Improving a nanobody against an M48 family metallopeptidase

The target is an M48 family metallopeptidase from Eubacteriales: MKEAGAQYIKYLGELRPLEEVISVDAFSETEILKEVSKFYFKMSKQVTKERTEIYQKALGVTPRSIKIDKICNRWGSCNTKKEITYNYLIVTLPIELIDYVVVHELCHIYHMNHDRSFWRKVGSILPDYKKRMKML

The starting nanobody, numbered sequentially rather than by an antibody scheme: EVQLVESGGRLVRTGGSLRLSCAASGSLSGIDSIGWFRQAPGKEREVVALILPVFDIIWHADFVKGRFTISRDNAKNTVYLQMNSLKPEDTAVYYCAAFDASTEVRYWGQGTQVTVSS

Folding the sequences together gives this model.
């Protein structure tokens, strides 16, 4: 008999069995929340580090720091000190959208405002950035 | 601040089906878990099924897998429990509950009685 209500976690735009991440039969409600959060923090740190390194080289910039945090209403930010923060849930997105966020935040090192120069810089790396924006 | 109202509990035959509803009102902002617990006479309350909204995760306890399905209607702020292949041991008061992990506060509904007859 097949199980109804199979449990999944979203990772890189795909659904993966939750059992690959945690043992759900051994955890209480609080432990499930904790272990899923730990998974997303760990994987978001790993994936954004990899993608940022690729694109910072392509753009010729170096961010001062990269951190992963719980943030609302956005996937990433860059402040005037060149410190980039990514949402811990960013790895729920397909890699193409993660790349857009990474490039977006790195371009803020050149242009803090979303003016024409900013978007020309984004487009120089991701010519299809408008398509990716619509998918977010 | 969250209010939960369950409905749908009733008497059903062994092998029957039943759908429970939990209407949530107030702000669900900050709620990390919402779902169903049950308590049979003389037993402790136990988790049946959960939704973790931030992660889009649905979880079911092993004793109900293949028989019960939790679901959510985001537009109506309502959580459901579809109960199939009911057994007498499923007889319990079923509670809707929401949990805010940051404050460690749990909100409970009033409960709805499910009775499965032989």
């Amino acid at each position: 008999m097949k199980e109804a209500g199979a449990q999944y976690i979203k990772y890189l735009g795909e659904l993966r069995p939750l059992e690959e991440v945690i043992s759900v039969d051994a955890f209480s409600e609080t432990e499930i929340l904790k272990e899923v959060s730990k998974f997303y923090f760990k994987m978001s740190k790993q994936v954004t580090k990899e993608r940022t390194e690729i694109y910072q080289k392509a753009l010729g910039v170096t961010p001062r720091s990269i951190k992963i945090d719980k943030i609302c209403n956005r996937w990433g930010s860059c402040n005037t000190k060149k410190e980039i923060t990514y949402n811990y849930l960013i790895v729920t997105l397909p890699i193409e959208l993660i790349d857009y966020v990474v490039v977006h935040e790195l371009c803020h090192i050149y242009h803090m405002n979303h003016d024409r120069s900013f978007w020309r810089k984004v487009g120089s790396i991701l010519p299809d950035y408008k398509k990716r924006m619509k998918m977010l | 601040e969250v209010q939960l109202v369950e409905s749908g509990g009733r008497l059903v035959r062994t092998g029957g089906s039943l759908r429970l509803s939990c209407a949530a009102s107030g702000s669900l902002s900050g709620i990390d878990s919402i779902g169903w617990f049950r308590q049979a006479p003389g037993k402790e309350r136990e988790v049946v099924a959960l939704i973790l909204p931030v992660f889009d995760i649905i979880w079911h306890a092993d004793f109900v897998k293949g028989r019960f399905t939790i679901s959510r209607d985001n537009a109506k702020n309502t959580v459901y429990l579809q109960m199939n292949s009911l057994k007498p041991e499923d007889t319990a008061v079923y509670y809707c509950a929401a949990f805010d992990a940051s404050t460690e506060v749990r909100y409970w509904g009033q409960g709805t009685q499910v009775t499965v007859s032989s």

All structures and binding effects described here are computed predictions, not measurements.

1. The starting nanobody is the template for F55Y/I58P. In its CDR2, Phe55 rests against the target's Leu33, Val36, Ser37, Tyr40, Tyr88 and Leu89, while Ile58 only grazes target Gly5 and Gln7. Can you tell whether this pair improves or worsens binding? It worsens predicted binding greatly, and the template stays. The variant has no reliable modelled placement, so its contacts are unknown. A hydroxyl may be unwelcome in a largely nonpolar patch, or proline may distort the binder's backbone.

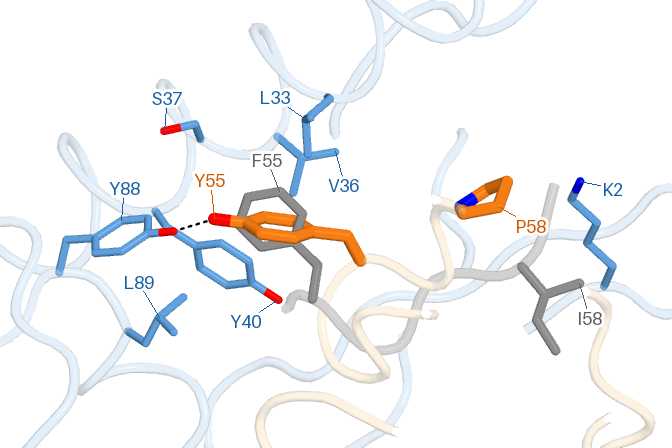
The F55Y/I58P mutations, with old side chains in gray, new ones in orange and target residues in blue, including Leu33, Val36, Tyr40 and Tyr88. In every panel, a dashed line is a polar contact in that particular model; the text counts only contacts that most of the models share.

2. In S33G/V54I, the binder's CDR1 loses Ser33, which hydrogen-bonds to and lies against target Glu29, and its CDR2 loses Val54, which brushes target Tyr88 and Leu89. Is this variant a weaker or stronger partner? Much weaker, the prediction suggests, so neither mutation is kept. No dependable binding geometry emerges. Glycine cannot supply the serine's side-chain hydrogen bond, a plausible cost, although the larger isoleucine could also contribute.

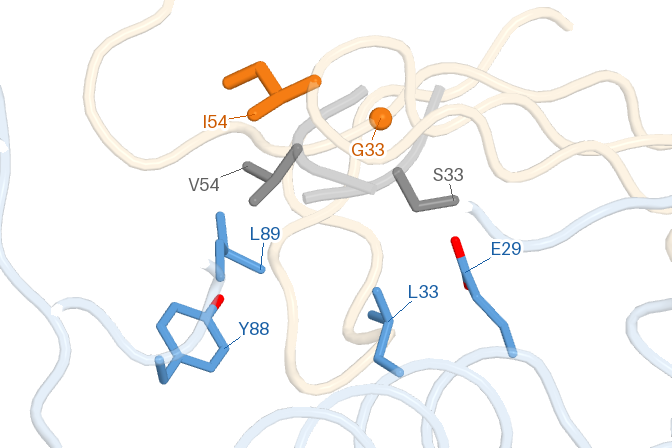
S33G/V54I laid onto the template's pose, beside target Glu29, Leu33, Tyr88 and Leu89.

3. V54W changes only the binder's Val54, with its light touch on target Tyr88 and Leu89. Does it bring about stronger binding than the template's? No, predicted binding weakens sharply, and valine stays. The modelled complex is too uncertain to show where the indole goes. Possibly it does not fit: light contact need not mean there is room for a large ring.

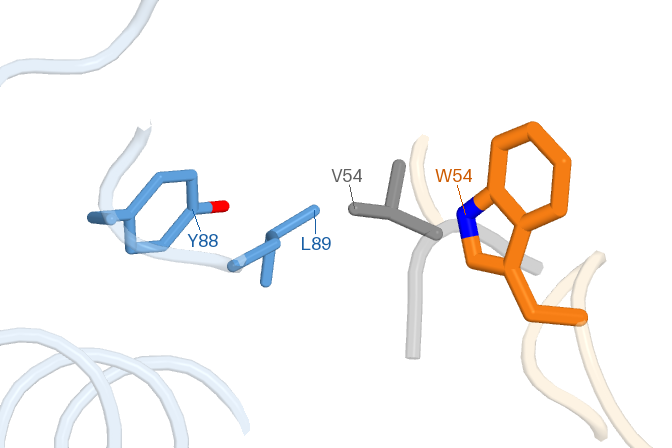
V54W superimposed on the template's pose, with target Tyr88 and Leu89.

4. I58L/A101L alters two marginal binder contacts, Ile58 near target Gly5 and Gln7, and CDR3 Ala101 near target Leu33. Do these leucines improve or worsen binding? They worsen it in the prediction, and the template is unchanged. There are no trustworthy new contacts to explain the loss, and because the mutations come together, it cannot be assigned to either one.

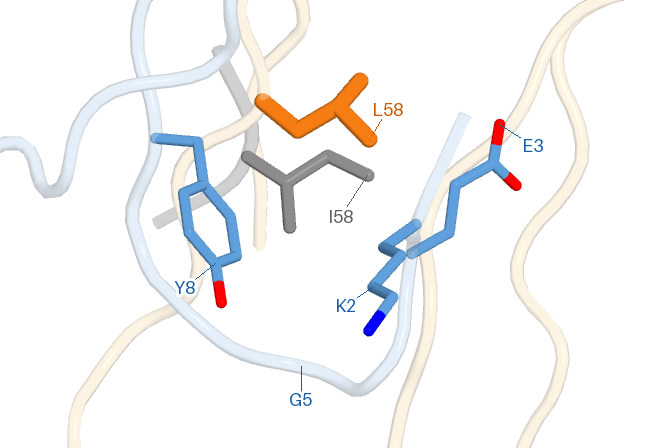
The I58L site, with target Lys2, Glu3, Gly5 and Tyr8.

5. I57L/F99E replaces the binder's Ile57, which sits against target Leu18 and Val36, and its CDR3 Phe99, which lies on target Glu29 and Leu33. Is the result a weaker or stronger partner? Far weaker, by the computation, and it is set aside. Its position on the target is unresolved. Glutamate at binder position 99 would put a negative charge near target Glu29, so repulsion is a reasonable suspect, though leucine's different branching may also spoil the fit at 57.

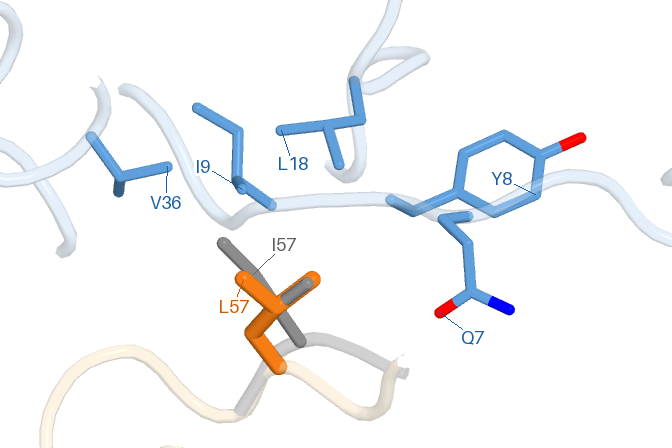
I57L among target Gln7, Tyr8, Ile9, Leu18 and Val36.

6. F55L/I58F removes the binder ring that lies among target Leu33, Val36, Tyr40 and their neighbours, and puts a ring in place of the lightly engaged binder Ile58. Does the exchange strengthen binding? No, computed binding falls steeply, and the template is retained. The variant cannot be placed with confidence. Both substitutions at Phe55 accompany large losses, which suggests that the patch suits phenylalanine, but each comes with a change at 58.

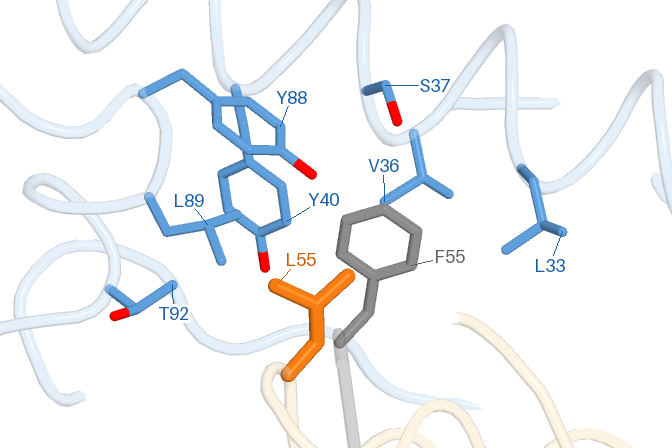
F55L with target Leu33, Val36, Ser37, Tyr40, Tyr88, Leu89 and Thr92.

7. V54P puts proline in place of the binder valine that skims target Tyr88 and Leu89. Would you expect it to improve or worsen binding? It worsens predicted binding, though less than tryptophan does, and is dropped. No clear contacts are available to explain this. Proline adds no bulk, so size is unlikely to be the whole story at 54; valine may support a CDR2 shape that both replacements disturb.

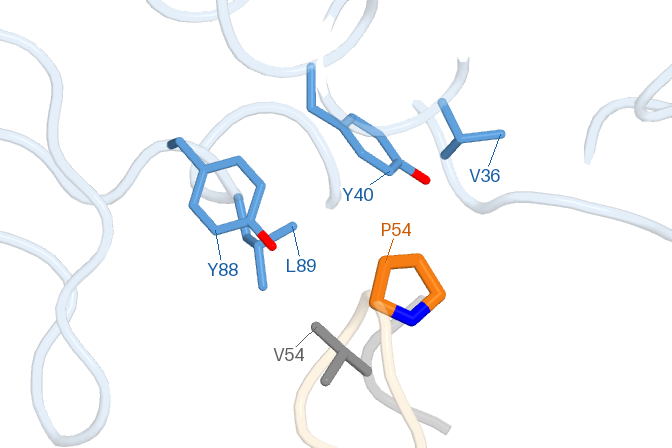
V54P with target Val36, Tyr40, Tyr88 and Leu89.

8. D32N/V54L neutralizes the binder's CDR1 Asp32, which leans on target Leu33, and lengthens the side chain beside target Tyr88 and Leu89. Does this make a weaker or stronger partner? A much weaker one is predicted, so the template stands. The bound arrangement is again uncertain. The loss fits a preference for valine at 54, as the single mutations there suggest, but the effect of removing the charge cannot be separated out.

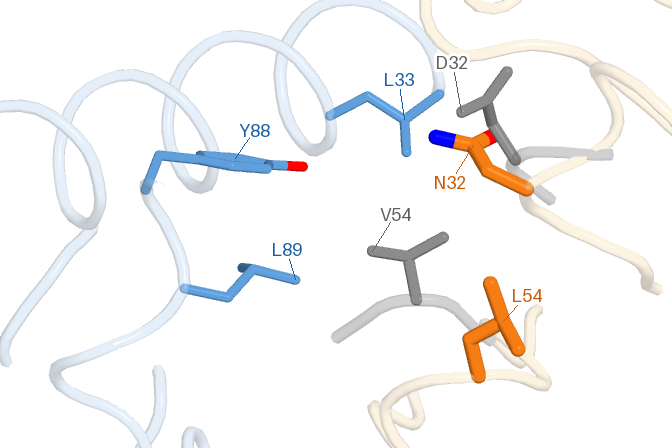
D32N/V54L laid onto the template's pose, near target Leu33, Tyr88 and Leu89.

9. L50F/F99D changes two binder residues that touch target Glu29: Leu50 in CDR2, and Phe99, which also meets target Leu33. Does binding become stronger than the template's? No, it is predicted to become far weaker, and both mutations are discarded. Without a credible complex, the reason is conjecture. Aspartate, like glutamate before it, would set an acid beside an acid, and a ring at 50 might crowd the same spot.

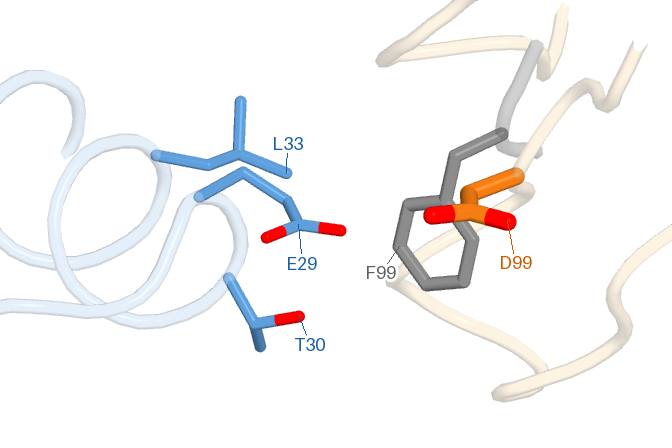
F99D with target Glu29, Thr30 and Leu33.

10. W59D replaces the binder's CDR2 Trp59, which lies against target Gln7. Can you say whether it improves or worsens binding? It worsens modelled binding, so tryptophan remains. The aspartate's contacts cannot be established, but a short, charged side chain probably cannot replace the broad surface that an indole offers.

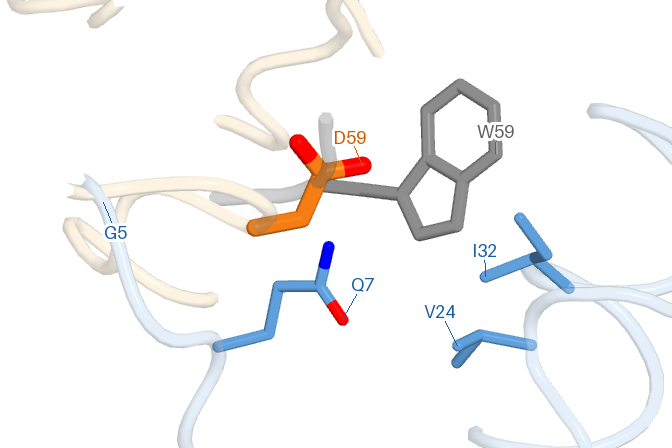
W59D superimposed on the template's pose, with target Gly5, Gln7, Val24 and Ile32.

11. F55W/F99L alters both binder phenylalanines that meet target Leu33, enlarging the one beside target Tyr40 and shrinking the one beside target Glu29. Is this variant the weaker or the stronger partner? The weaker by a wide predicted margin, and it is not adopted. No convincing docked structure results. Tryptophan could be too large for its site or leucine too small, and this pair alone cannot say which.

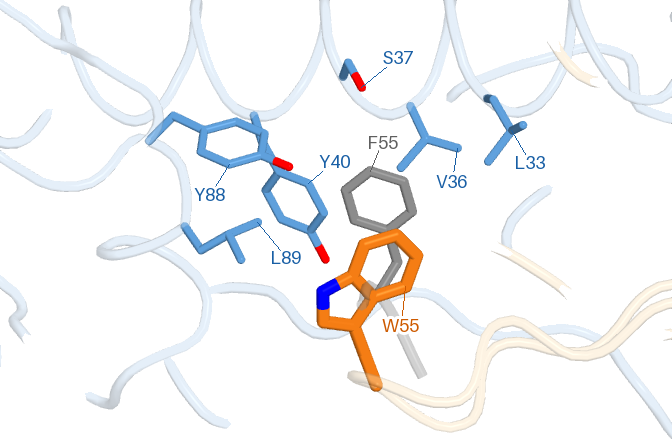
F55W laid onto the template's pose, among target Leu33, Val36, Ser37, Tyr40, Tyr88 and Leu89.

12. F99L by itself replaces the binder ring on target Glu29 and Leu33. Does it give stronger binding than the template? No, expected binding drops heavily, and Phe99 is kept. Although the new contacts are undetermined, leucine is uncharged, so repulsion cannot account for every loss at 99. All the replacements tried there lack the flat aromatic ring, which is probably what matters. This mutation could also explain the preceding result without any harm from F55W.

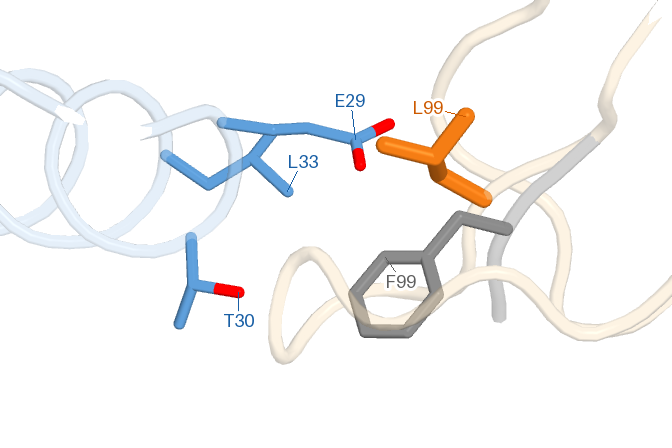
F99L superimposed on the template's pose, with target Glu29, Thr30 and Leu33.

13. L52F enlarges the binder's CDR2 Leu52, which touches target Leu33. Can you tell whether it improves or worsens binding? It improves predicted binding greatly, and this variant becomes the template. Phe52 keeps the contact with target Leu33 and also reaches Glu29 and Ile32 on the same helix. Elsewhere, the binder's framework Val47 and its Leu50 now meet target Phe27, and its Phe99 meets target Thr30. The ring appears to fill space that leucine leaves open, perhaps helping the surrounding surface settle closer.

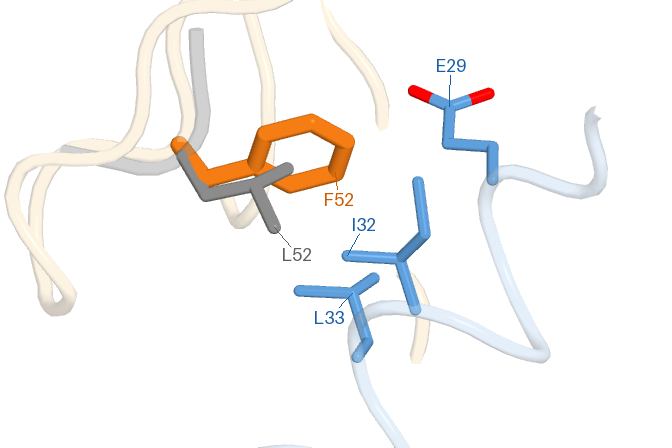
L52F with target Glu29, Ile32 and Leu33.

14. R106Y, made on the template carrying Phe52, replaces the binder's CDR3 Arg106, which forms a salt bridge with target Glu29. Is this variant a weaker or stronger partner? Much weaker, as modelled, so arginine stays. Tyr106 hydrogen-bonds to Glu29 and rests against it, but the salt bridge is gone, and binder Ser33 loses its close packing with that glutamate. A neutral hydroxyl seems a poor substitute for a positive charge beside a carboxylate hemmed in by nonpolar side chains.

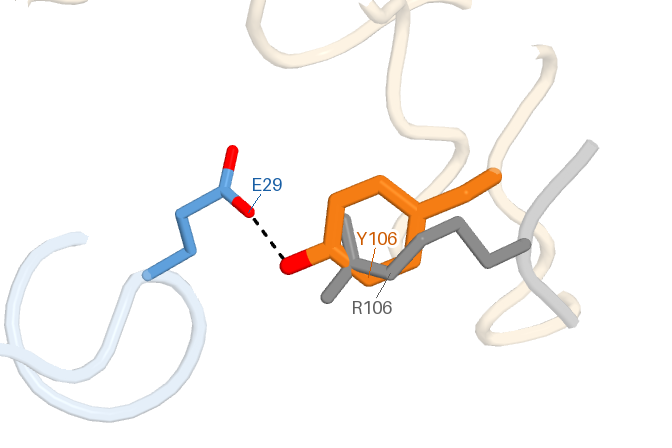
R106Y with target Glu29.

15. A101L/V105R changes two CDR3 residues of the same template: Ala101, which just reaches target Leu33, and Val105, which has no persistent contact with the target. Does the pair bring about stronger binding? Yes, stronger binding is predicted, and both mutations are kept. Leu101 lies against target Thr30, Leu33 and Lys34, while binder Phe99 gives up its contact with Thr30. Arg105 finds no lasting partner on the target, so the leucine's added packing is the likelier cause, though no variant isolates it. A101L also appears in the weaker variant 4, where I58L or the different template may account for the contrast.

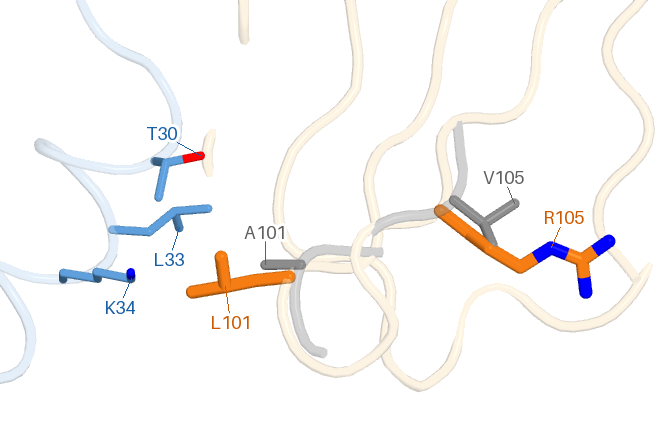
A101L/V105R with target Thr30, Leu33 and Lys34.

The best design overall carries L52F/A101L/V105R and is predicted to bind far better than the start, with moderate confidence in its modelled interface: EVQLVESGGRLVRTGGSLRLSCAASGSLSGIDSIGWFRQAPGKEREVVALIFPVFDIIWHADFVKGRFTISRDNAKNTVYLQMNSLKPEDTAVYYCAAFDLSTERRYWGQGTQVTVSS

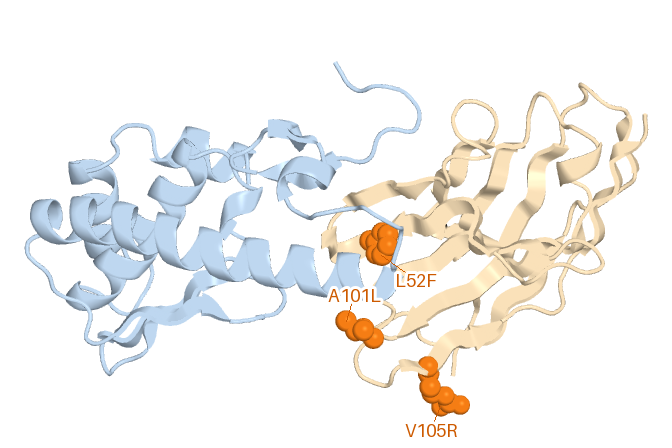
The whole final complex, with the target in pale blue, the binder in pale orange and the L52F/A101L/V105R side chains as orange spheres.

The predictions favor a binder that covers the target helix around Leu33 with aromatic and other nonpolar side chains. Phenylalanines at binder positions 52 and 99 have the clearest support, each from a single mutation, and Leu101 probably helps by extending the cover to target Thr30 and Lys34. The binder's Phe55 spans the patch running from that helix to target Tyr88 and Leu89, and its Ile57 meets target Leu18 and Val36. Both seem worth keeping, although they are changed only in pairs. Binder Trp59 supplies a broad ring against target Gln7 and, in the final model, Phe27.

At target Glu29, the predictions favor a positive partner, the binder's Arg106, alongside a hydrogen bond from its small, polar Ser33. They argue against trading that salt bridge for a neutral contact, replacing the ring at 99 with leucine or an acid, putting aspartate at 59, or exchanging Val54 for a bulkier residue or proline. Every variant that alters binder Ile58 also fares worse, though always with a second mutation, so isoleucine remains the cautious choice there.